# Substitutions in a minibinder against an archaeal DUF3368 domain-containing protein

The target is a DUF3368 domain-containing protein from Archaea.

Target sequence: MDASVFIAFYTELKMGYLLTSMQKQGYEILIPEYILRNEIKTDLDMLHKAIKKGEIRILPQIRDEDIEELRFRFPFLNRGELEVIWWGKYFKGVSKNYWCVLDDGKARKAAQKLEIEIIGTLGIIETLNELEIISKDERKEICEKLRNKGFRMPKSYQC

Starting binder sequence: NDDDEEEAEAAYIVRPDAYNVPYWDEPIRRKAEAVIASDDYSAKEKLEILAPLAMEELVVDMEKGGSTYIVLN

Computed backbone of the complex, before any changes:
Amino acid sequence: MDASVFIAFYTELKMGYLLTSMQKQGYEILIPEYILRNEIKTDLDMLHKAIKKGEIRILPQIRDEDIEELRFRFPFLNRGELEVIWWGKYFKGVSKNYWCVLDDGKARKAAQKLEIEIIGTLGIIETLNELEIISKDERKEICEKLRNKGFRMPKSYQC
Amino acid sequence: NDDDEEEAEAAYIVRPDAYNVPYWDEPIRRKAEAVIASDDYSAKEKLEILAPLAMEELVVDMEKGGSTYIVLN
Repeated sequence: MDASVFIAFYTELKMGYLLTSMQKQGYEILIPEYILRNEIKTDLDMLHKAIKKGEIRILPQIRDEDIEELRFRFPFLNRGELEVIWWGKYFKGVSKNYWCVLDDGKARKAAQKLEIEIIGTLGIIETLNELEIISKDERKEICEKLRNKGFRMPKSYQC
Repeated sequence: NDDDEEEAEAAYIVRPDAYNVPYWDEPIRRKAEAVIASDDYSAKEKLEILAPLAMEELVVDMEKGGSTYIVLN
């Protein structure tokens, strides 16, 4: 899947309160402009409304000359993954709390080599439950929907 | 669910006002508003000028502290 599983899942689920609730818990939700312009193929209306409400902040696209070092080091990653990793390096460098959302194994491995913090879609769902934004039953329902749509999970993972 | 509205919104997302400038902190907000209001720049040129200002605004916002930043892919 070329775009974030969480973004596709969020737009499909139409759960508008998730972003607002996360913001109340001190989370800022960011999306690179490149990904928004080039990789999101689903209903953009919910994302546009979230952006207009200030629930999602757009990160400016990184200039080609500034991303080039990452492209040479990790030529197997697509541009969207490189931009997410670039911002992870940035937030790490300025000592802020952050998570880069990556589900693809090669992207996760690259991020780990750079010692940047990552989280997957399952990790976000667990966090939503830990923050009491979603209930235990809602977490299970969301997890089963992901499984039914073909999202791969560790064999021992319990929805 | 209006197809015309969705197409206009997609084109809108790359326009100068996509960054939600009216909510930015004052020193940077005034600079950005002047760029948006100018007749001297195309929409693309405005985005190119606004991108570094959006970066400055992010830096100012981070100085307030306390947030965890989630970068969506």

All structures and outcomes here are computed predictions, not laboratory measurements.

## 1. Y12F

The Y12F change is predicted to be neutral for binding. In the binder's first helix, Y12 has no consistent contact with the target, whereas F12 rests against target H48. Binder D17 also gains a salt bridge to target K52, while binder N20 stops packing against that lysine. These exchanges bring no net advantage, and the starting design remains the reference, the best design so far.

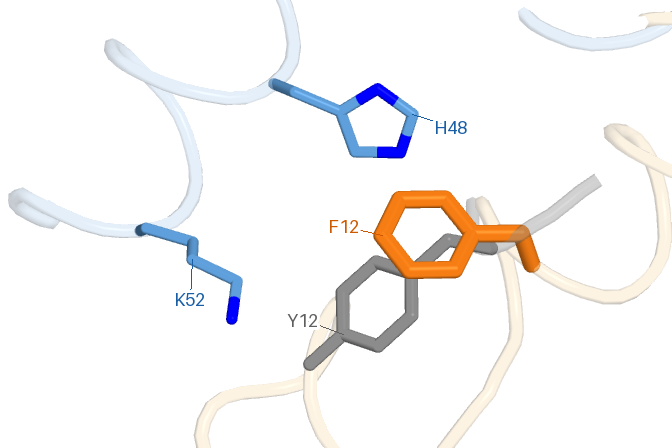
Y12F beside target H48 and K52, with the old side chain in gray, the new one in orange and target residues in blue. In every panel, a dashed line is a polar contact in that particular model; the text goes by what most predictions agree on, which may be fewer bonds.

## 2. Y69V and I70Y

The Y69V/I70Y variant's engagement with the target is expected to fade. Both positions lie in the binder's strand and keep their backbone hydrogen bonds, 69 with target N97 and W99, and 70 with target E28 and L30. The smaller V69 trades packing against target E28 for Y98, while Y70 reaches additional target residues, including M22, W99 and V101. Binder M55 and M62 both lose touch with target Y90. Removing one ring or accommodating the other may be costly, but their effects cannot be separated. Neither substitution is kept.

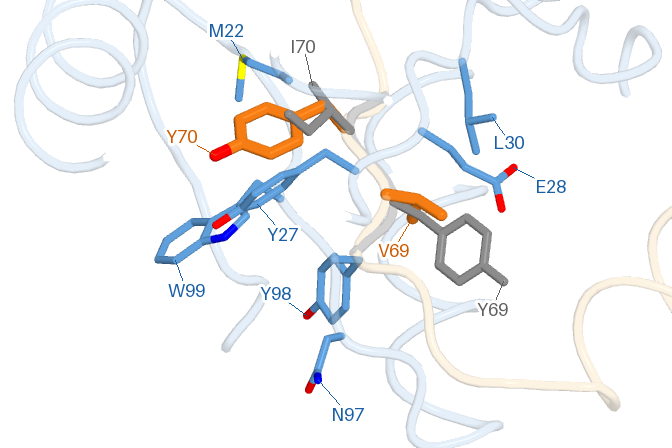
Y69V and I70Y among target M22, Y27, E28, L30, N97, Y98 and W99.

## 3. Y19L

Swap in Y19L and the design ends up a weaker binder in the prediction. Binder Y19, in the first helix, hydrogen-bonds to target E33 and lies against target I58. Leucine keeps neither interaction and finds no lasting replacement. Its shorter reach and lack of a hydroxyl plausibly explain the loss, although contacts shift elsewhere too. The reference keeps Y19.

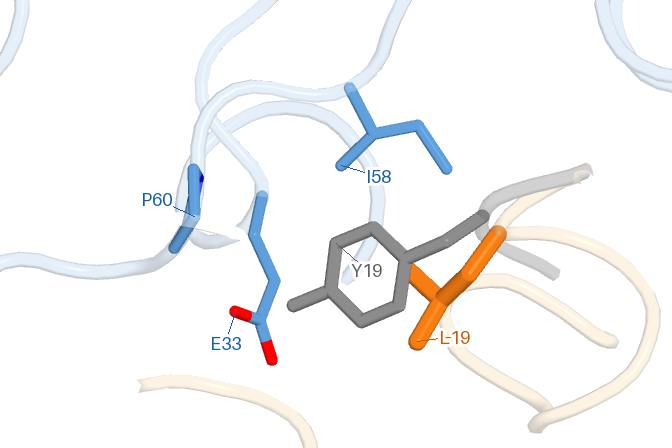
Y19L with target E33, I58 and P60.

## 4. A10Q

Modelling indicates that A10Q leaves the interface about as strong as in the reference. Binder A10, in the first helix, only grazes target L44, and glutamine merely brushes target R37. The position appears too peripheral for a longer polar side chain to find a useful partner, and the substitution is not retained.

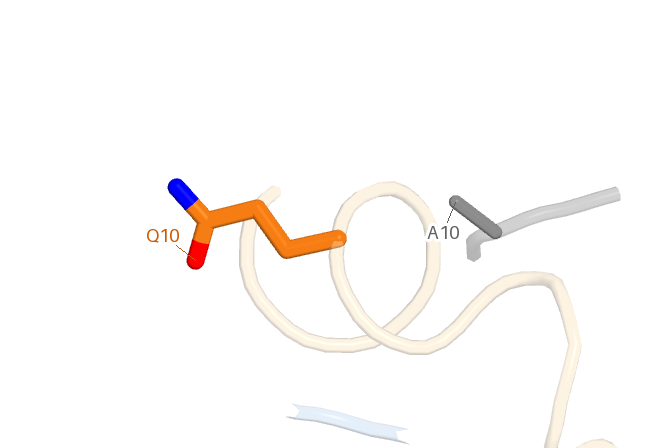
A10Q, with the old binder overlaid on the new pose and no target residue near enough to draw.

## 5. A10E

The A10E change is neutral for computed binding. Glutamate gives up alanine's marginal contact with target L44, and its charge finds no steady partner. As in candidate 1, target K52 gains a salt bridge with binder D17 and loses packing with binder N20. Position 10 seems indifferent among alanine, glutamine and glutamate, and the reference stands.

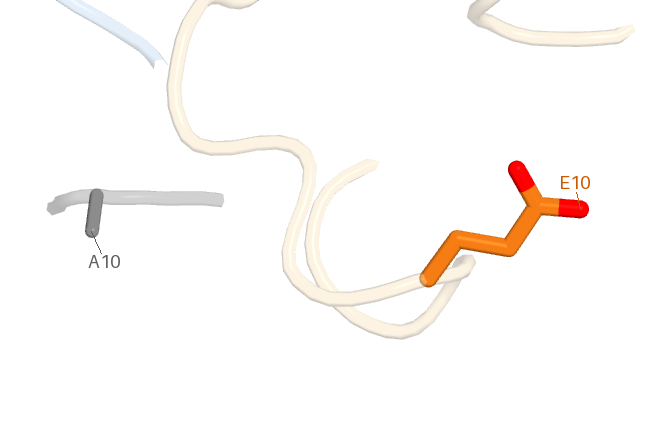
A10E, with the old binder superposed on the new pose and no target residue within drawing range.

## 6. I13V

The I13V variant's predicted engagement with the target remains steady. In the first helix, binder I13 skims target L36 and H48, and the shorter valine has no persistent contact. Those glancing interactions apparently contribute little in this reference, which retains I13.

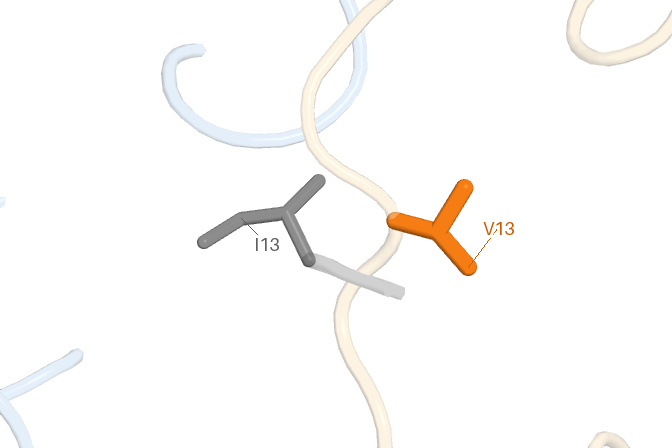
I13V, with the old binder laid over the new pose and no target residue close enough to show.

## 7. Y12V

With Y12V swapped in, the design is expected to bind much like the reference. Valine settles against target H48, where tyrosine has no stable contact, and binder I70 picks up target I124. Both phenylalanine and valine reach H48 without benefit, suggesting that this contact alone is worth little. The candidate is set aside.

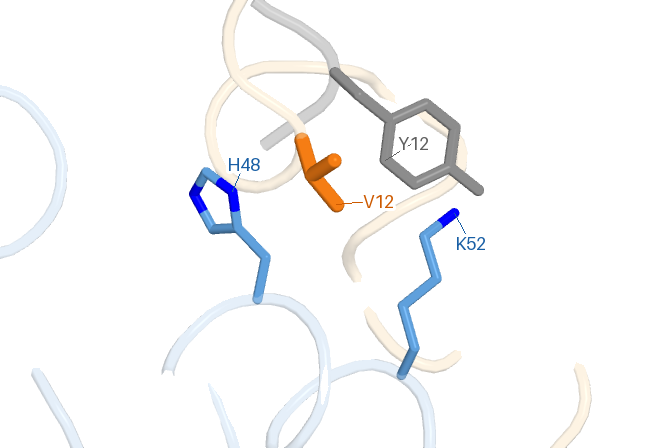
Y12V near target H48 and K52.

## 8. N20E and M62V

In the model, N20E and M62V together leave the strength of the interface about unchanged. Binder N20, in the first helix, hydrogen-bonds to the backbone of target I51 and K52. Glutamate's side chain cannot donate such bonds and only grazes that segment. In the binder's third helix, V62 preserves methionine's packing against target Y90, F91 and K96, along with the backbone hydrogen bond to K96. New contacts, including binder L58 with target L59 and a backbone bond from binder G65 to target K96, may offset the loss at position 20. Neither substitution is carried forward.

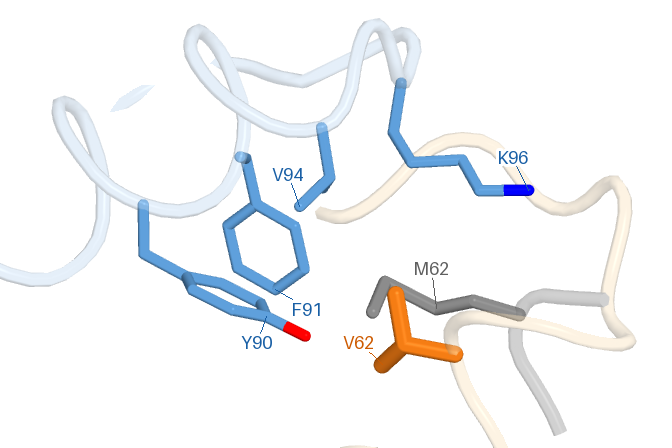
M62V with target Y90, F91, V94 and K96.

## 9. V59F

The V59F change is predicted to hurt binding. Binder V59, in the third helix, scarcely reaches target Y90, while phenylalanine packs against it. Binder A51 and M55 also gain contact with target P60. Binder N20 loses its packing against target K52, but that happens in neutral candidates too, so the contacts do not explain the decline. V59 stays.

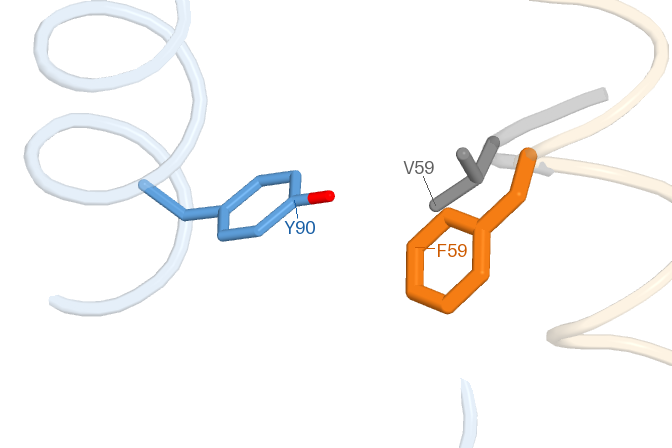
V59F beside target Y90.

## 10. P16L

The P16L variant's engagement with the target is expected to intensify greatly. Neither residue at binder position 16 makes a steady target contact in this comparison, so the effect seems indirect. Proline lacks the backbone NH used in helical hydrogen bonding, and leucine may let the first helix adopt a better shape. Consistent with this, binder Y23 now lies against target K53 and G54, and binder D17 forms a salt bridge with target K52, although binder V14 leaves target R37. This candidate becomes the reference.

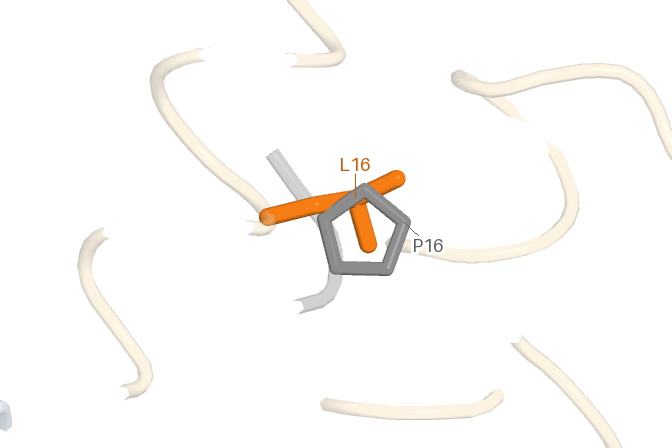
P16L, with no target residue near enough to be drawn.

## 11. V71Y

Swap in V71Y and the result is a far weaker predicted binder. In the binder's strand, V71 sits among target P32, V84, W87 and F91 while its backbone pairs with target W99 and V101. The variant cannot be placed reliably on the target, so its contacts are unknown. A reasonable inference is that tyrosine overfills this hydrophobic pocket and disrupts the strand pairing. The reference keeps V71.

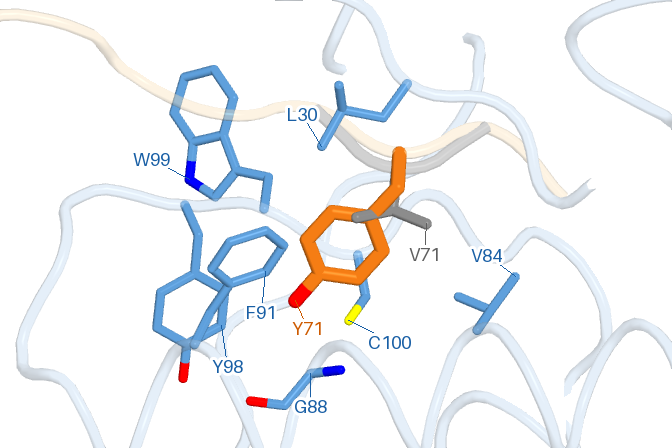
V71Y with target L30, V84, G88, F91, Y98, W99 and C100.

## 12. N20Q

Modelling indicates that N20Q sharply weakens the interface. Binder N20 packs against target I51 and K52 and hydrogen-bonds to their backbone. Glutamine, one methylene longer, loses these interactions and meets target I58 instead. The salt bridge from binder D17 to target K52 also disappears, as does the packing of binder Y19 and Y23 against target I58 and K53, respectively.

The longer amide may displace this part of the first helix. The similarly long glutamate is tolerated in candidate 8, but alongside M62V and without P16L, so any preference for asparagine may depend on the surrounding sequence. N20 is retained.

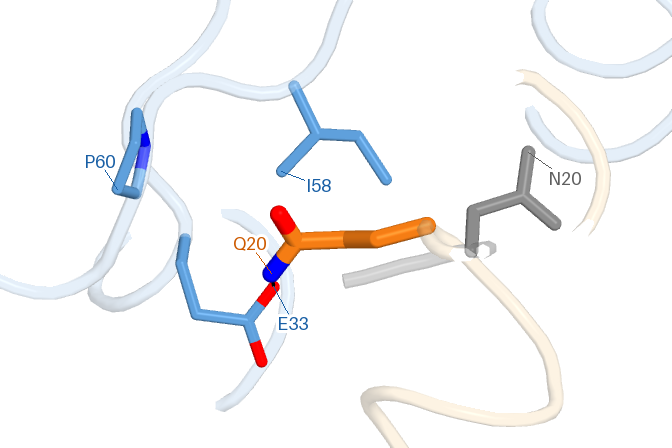
N20Q near target E33, I58 and P60, with the old binder overlaid on the new pose.

## 13. G65S

The G65S change helps predicted binding. Binder G65, in the loop leading to the strand, has no sustained target contact. Serine hydrogen-bonds to target E28 and makes a backbone hydrogen bond with target K96. Elsewhere, binder N20 gains a bond to the backbone of target I58, and binder T68 meets target Y98. A small polar residue, less flexible than glycine, may steady the loop against this charged surface. G65S joins P16L in the reference.

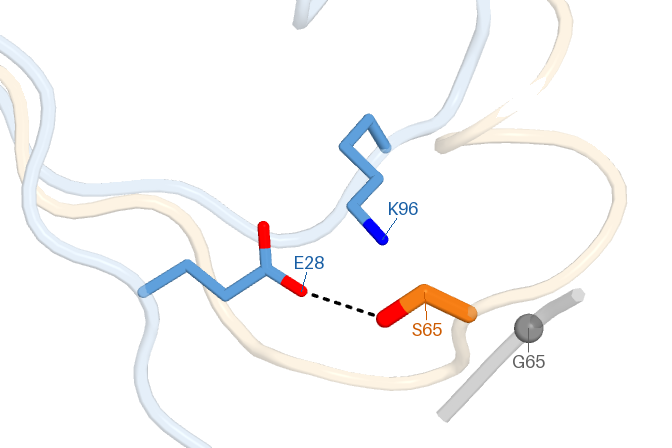
G65S with target E28 and K96.

## 14. D17Y and A51D

The D17Y/A51D variant's modelled engagement with the target intensifies. In the reference, binder D17 lies near target E33, another negative charge. Tyrosine replaces that pairing with a hydrogen bond to E33 and lays its ring against target I58. In the third helix, binder A51 only brushes target P60, whereas aspartate packs against it but brings its own charge near E33. Binder N73 also gains a backbone bond with target A3. The chemistry looks more favorable at position 17, but neither substitution is tested alone, so the gain belongs to the pair. Both enter the reference.

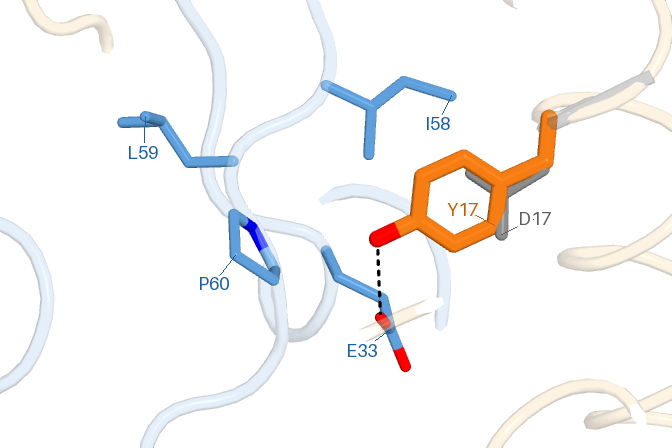
D17Y with target E33, I58, L59 and P60.

## 15. D61E

With D61E swapped in, the design is predicted to bind about as well as the reference. Binder D61, in the third helix, rests against target R57 and forms a salt bridge with it. Glutamate keeps the packing, loses the bridge and approaches the like-charged target E28. Gains elsewhere, such as binder V71 against target W87, may compensate, or the bridge may matter little. The reference is unchanged.

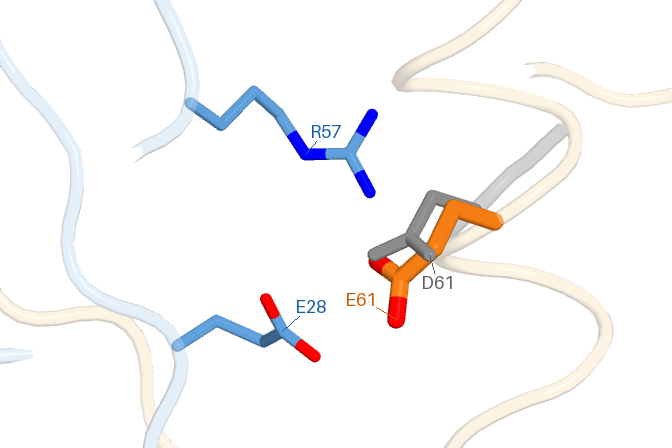
D61E beside target E28 and R57.

## 16. M55V

In the model, M55V weakens the interface with the target. From the third helix, binder M55 spans target P60, W87 and Y90, while valine reaches only P60. Binder L58 also loses contact with target L59, and binder S67 and Y69 lose theirs with target K96. The short, branched valine probably cannot cover this aromatic patch as flexible methionine does, and it generally suits helices less well. M55 stays.

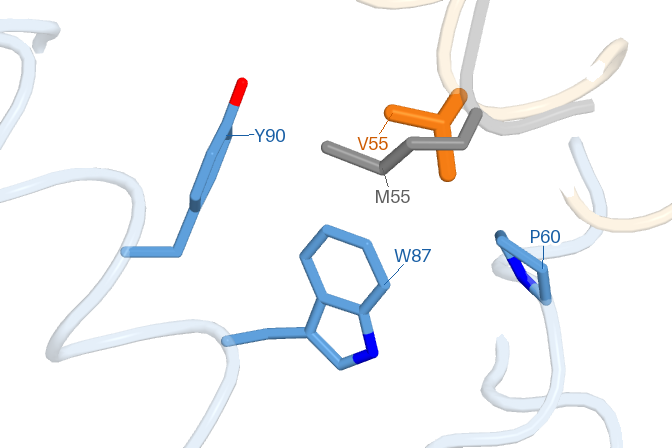
M55V with target P60, W87 and Y90.

## The final design and what the predictions favor

The best design is candidate 14, which carries P16L, D17Y, A51D and G65S. It ranks far above the starting design, and its interface is predicted with confidence.

Final binder sequence: NDDDEEEAEAAYIVRLYAYNVPYWDEPIRRKAEAVIASDDYSAKEKLEILDPLAMEELVVDMEKSGSTYIVLN

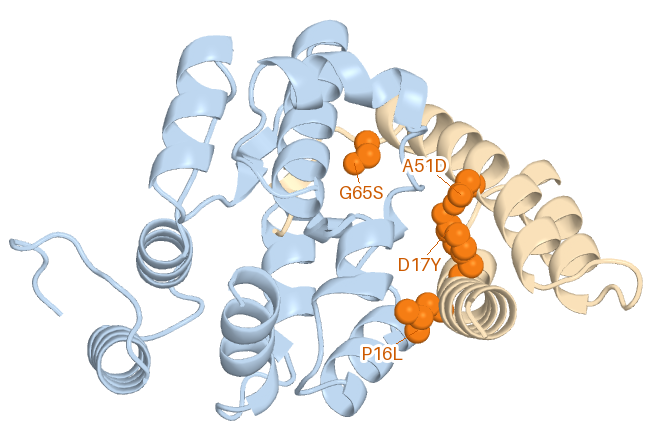
The final complex, with the target in pale blue, the binder in pale orange and side chains that differ from the start as orange spheres.

The predictions favor a binder strand, T68 to V71, that pairs with the target backbone around E28 and L30 on one side and N97 to V101 on the other. A compact hydrophobic side chain suits binder position 71, and tyrosine at 69 with isoleucine at 70 is preferred to the valine and tyrosine combination. In the preceding loop, serine is favored over glycine at 65.

In the binder's third helix, M55, L58 and M62 cover the aromatic patch of target W87, Y90 and F91. Position 55 appears to need a long hydrophobic side chain. Position 61 accepts either acidic residue, and 62 tolerates valine, at least alongside N20E.

In the first helix, the predictions favor leucine over proline at binder position 16, which in the final complex lies against target L36, H48 and I51. They also favor asparagine at 20, now bonded to the backbone of target I56 and I58, and, together with D51, tyrosine at 17 facing target E33. Binder positions 10, 12 and 13 tolerate the substitutions tried in the starting design, although 12 and 13 both contact the target in the final one.

The predictions weigh most heavily against tyrosine at binder position 71, glutamine at 20 and proline at 16. They also disfavor leucine at 19, valine at 55 and phenylalanine at 59. Overall, they appear to reward backbone pairing and well-fitted side chains more than added bulk or extra contacts alone.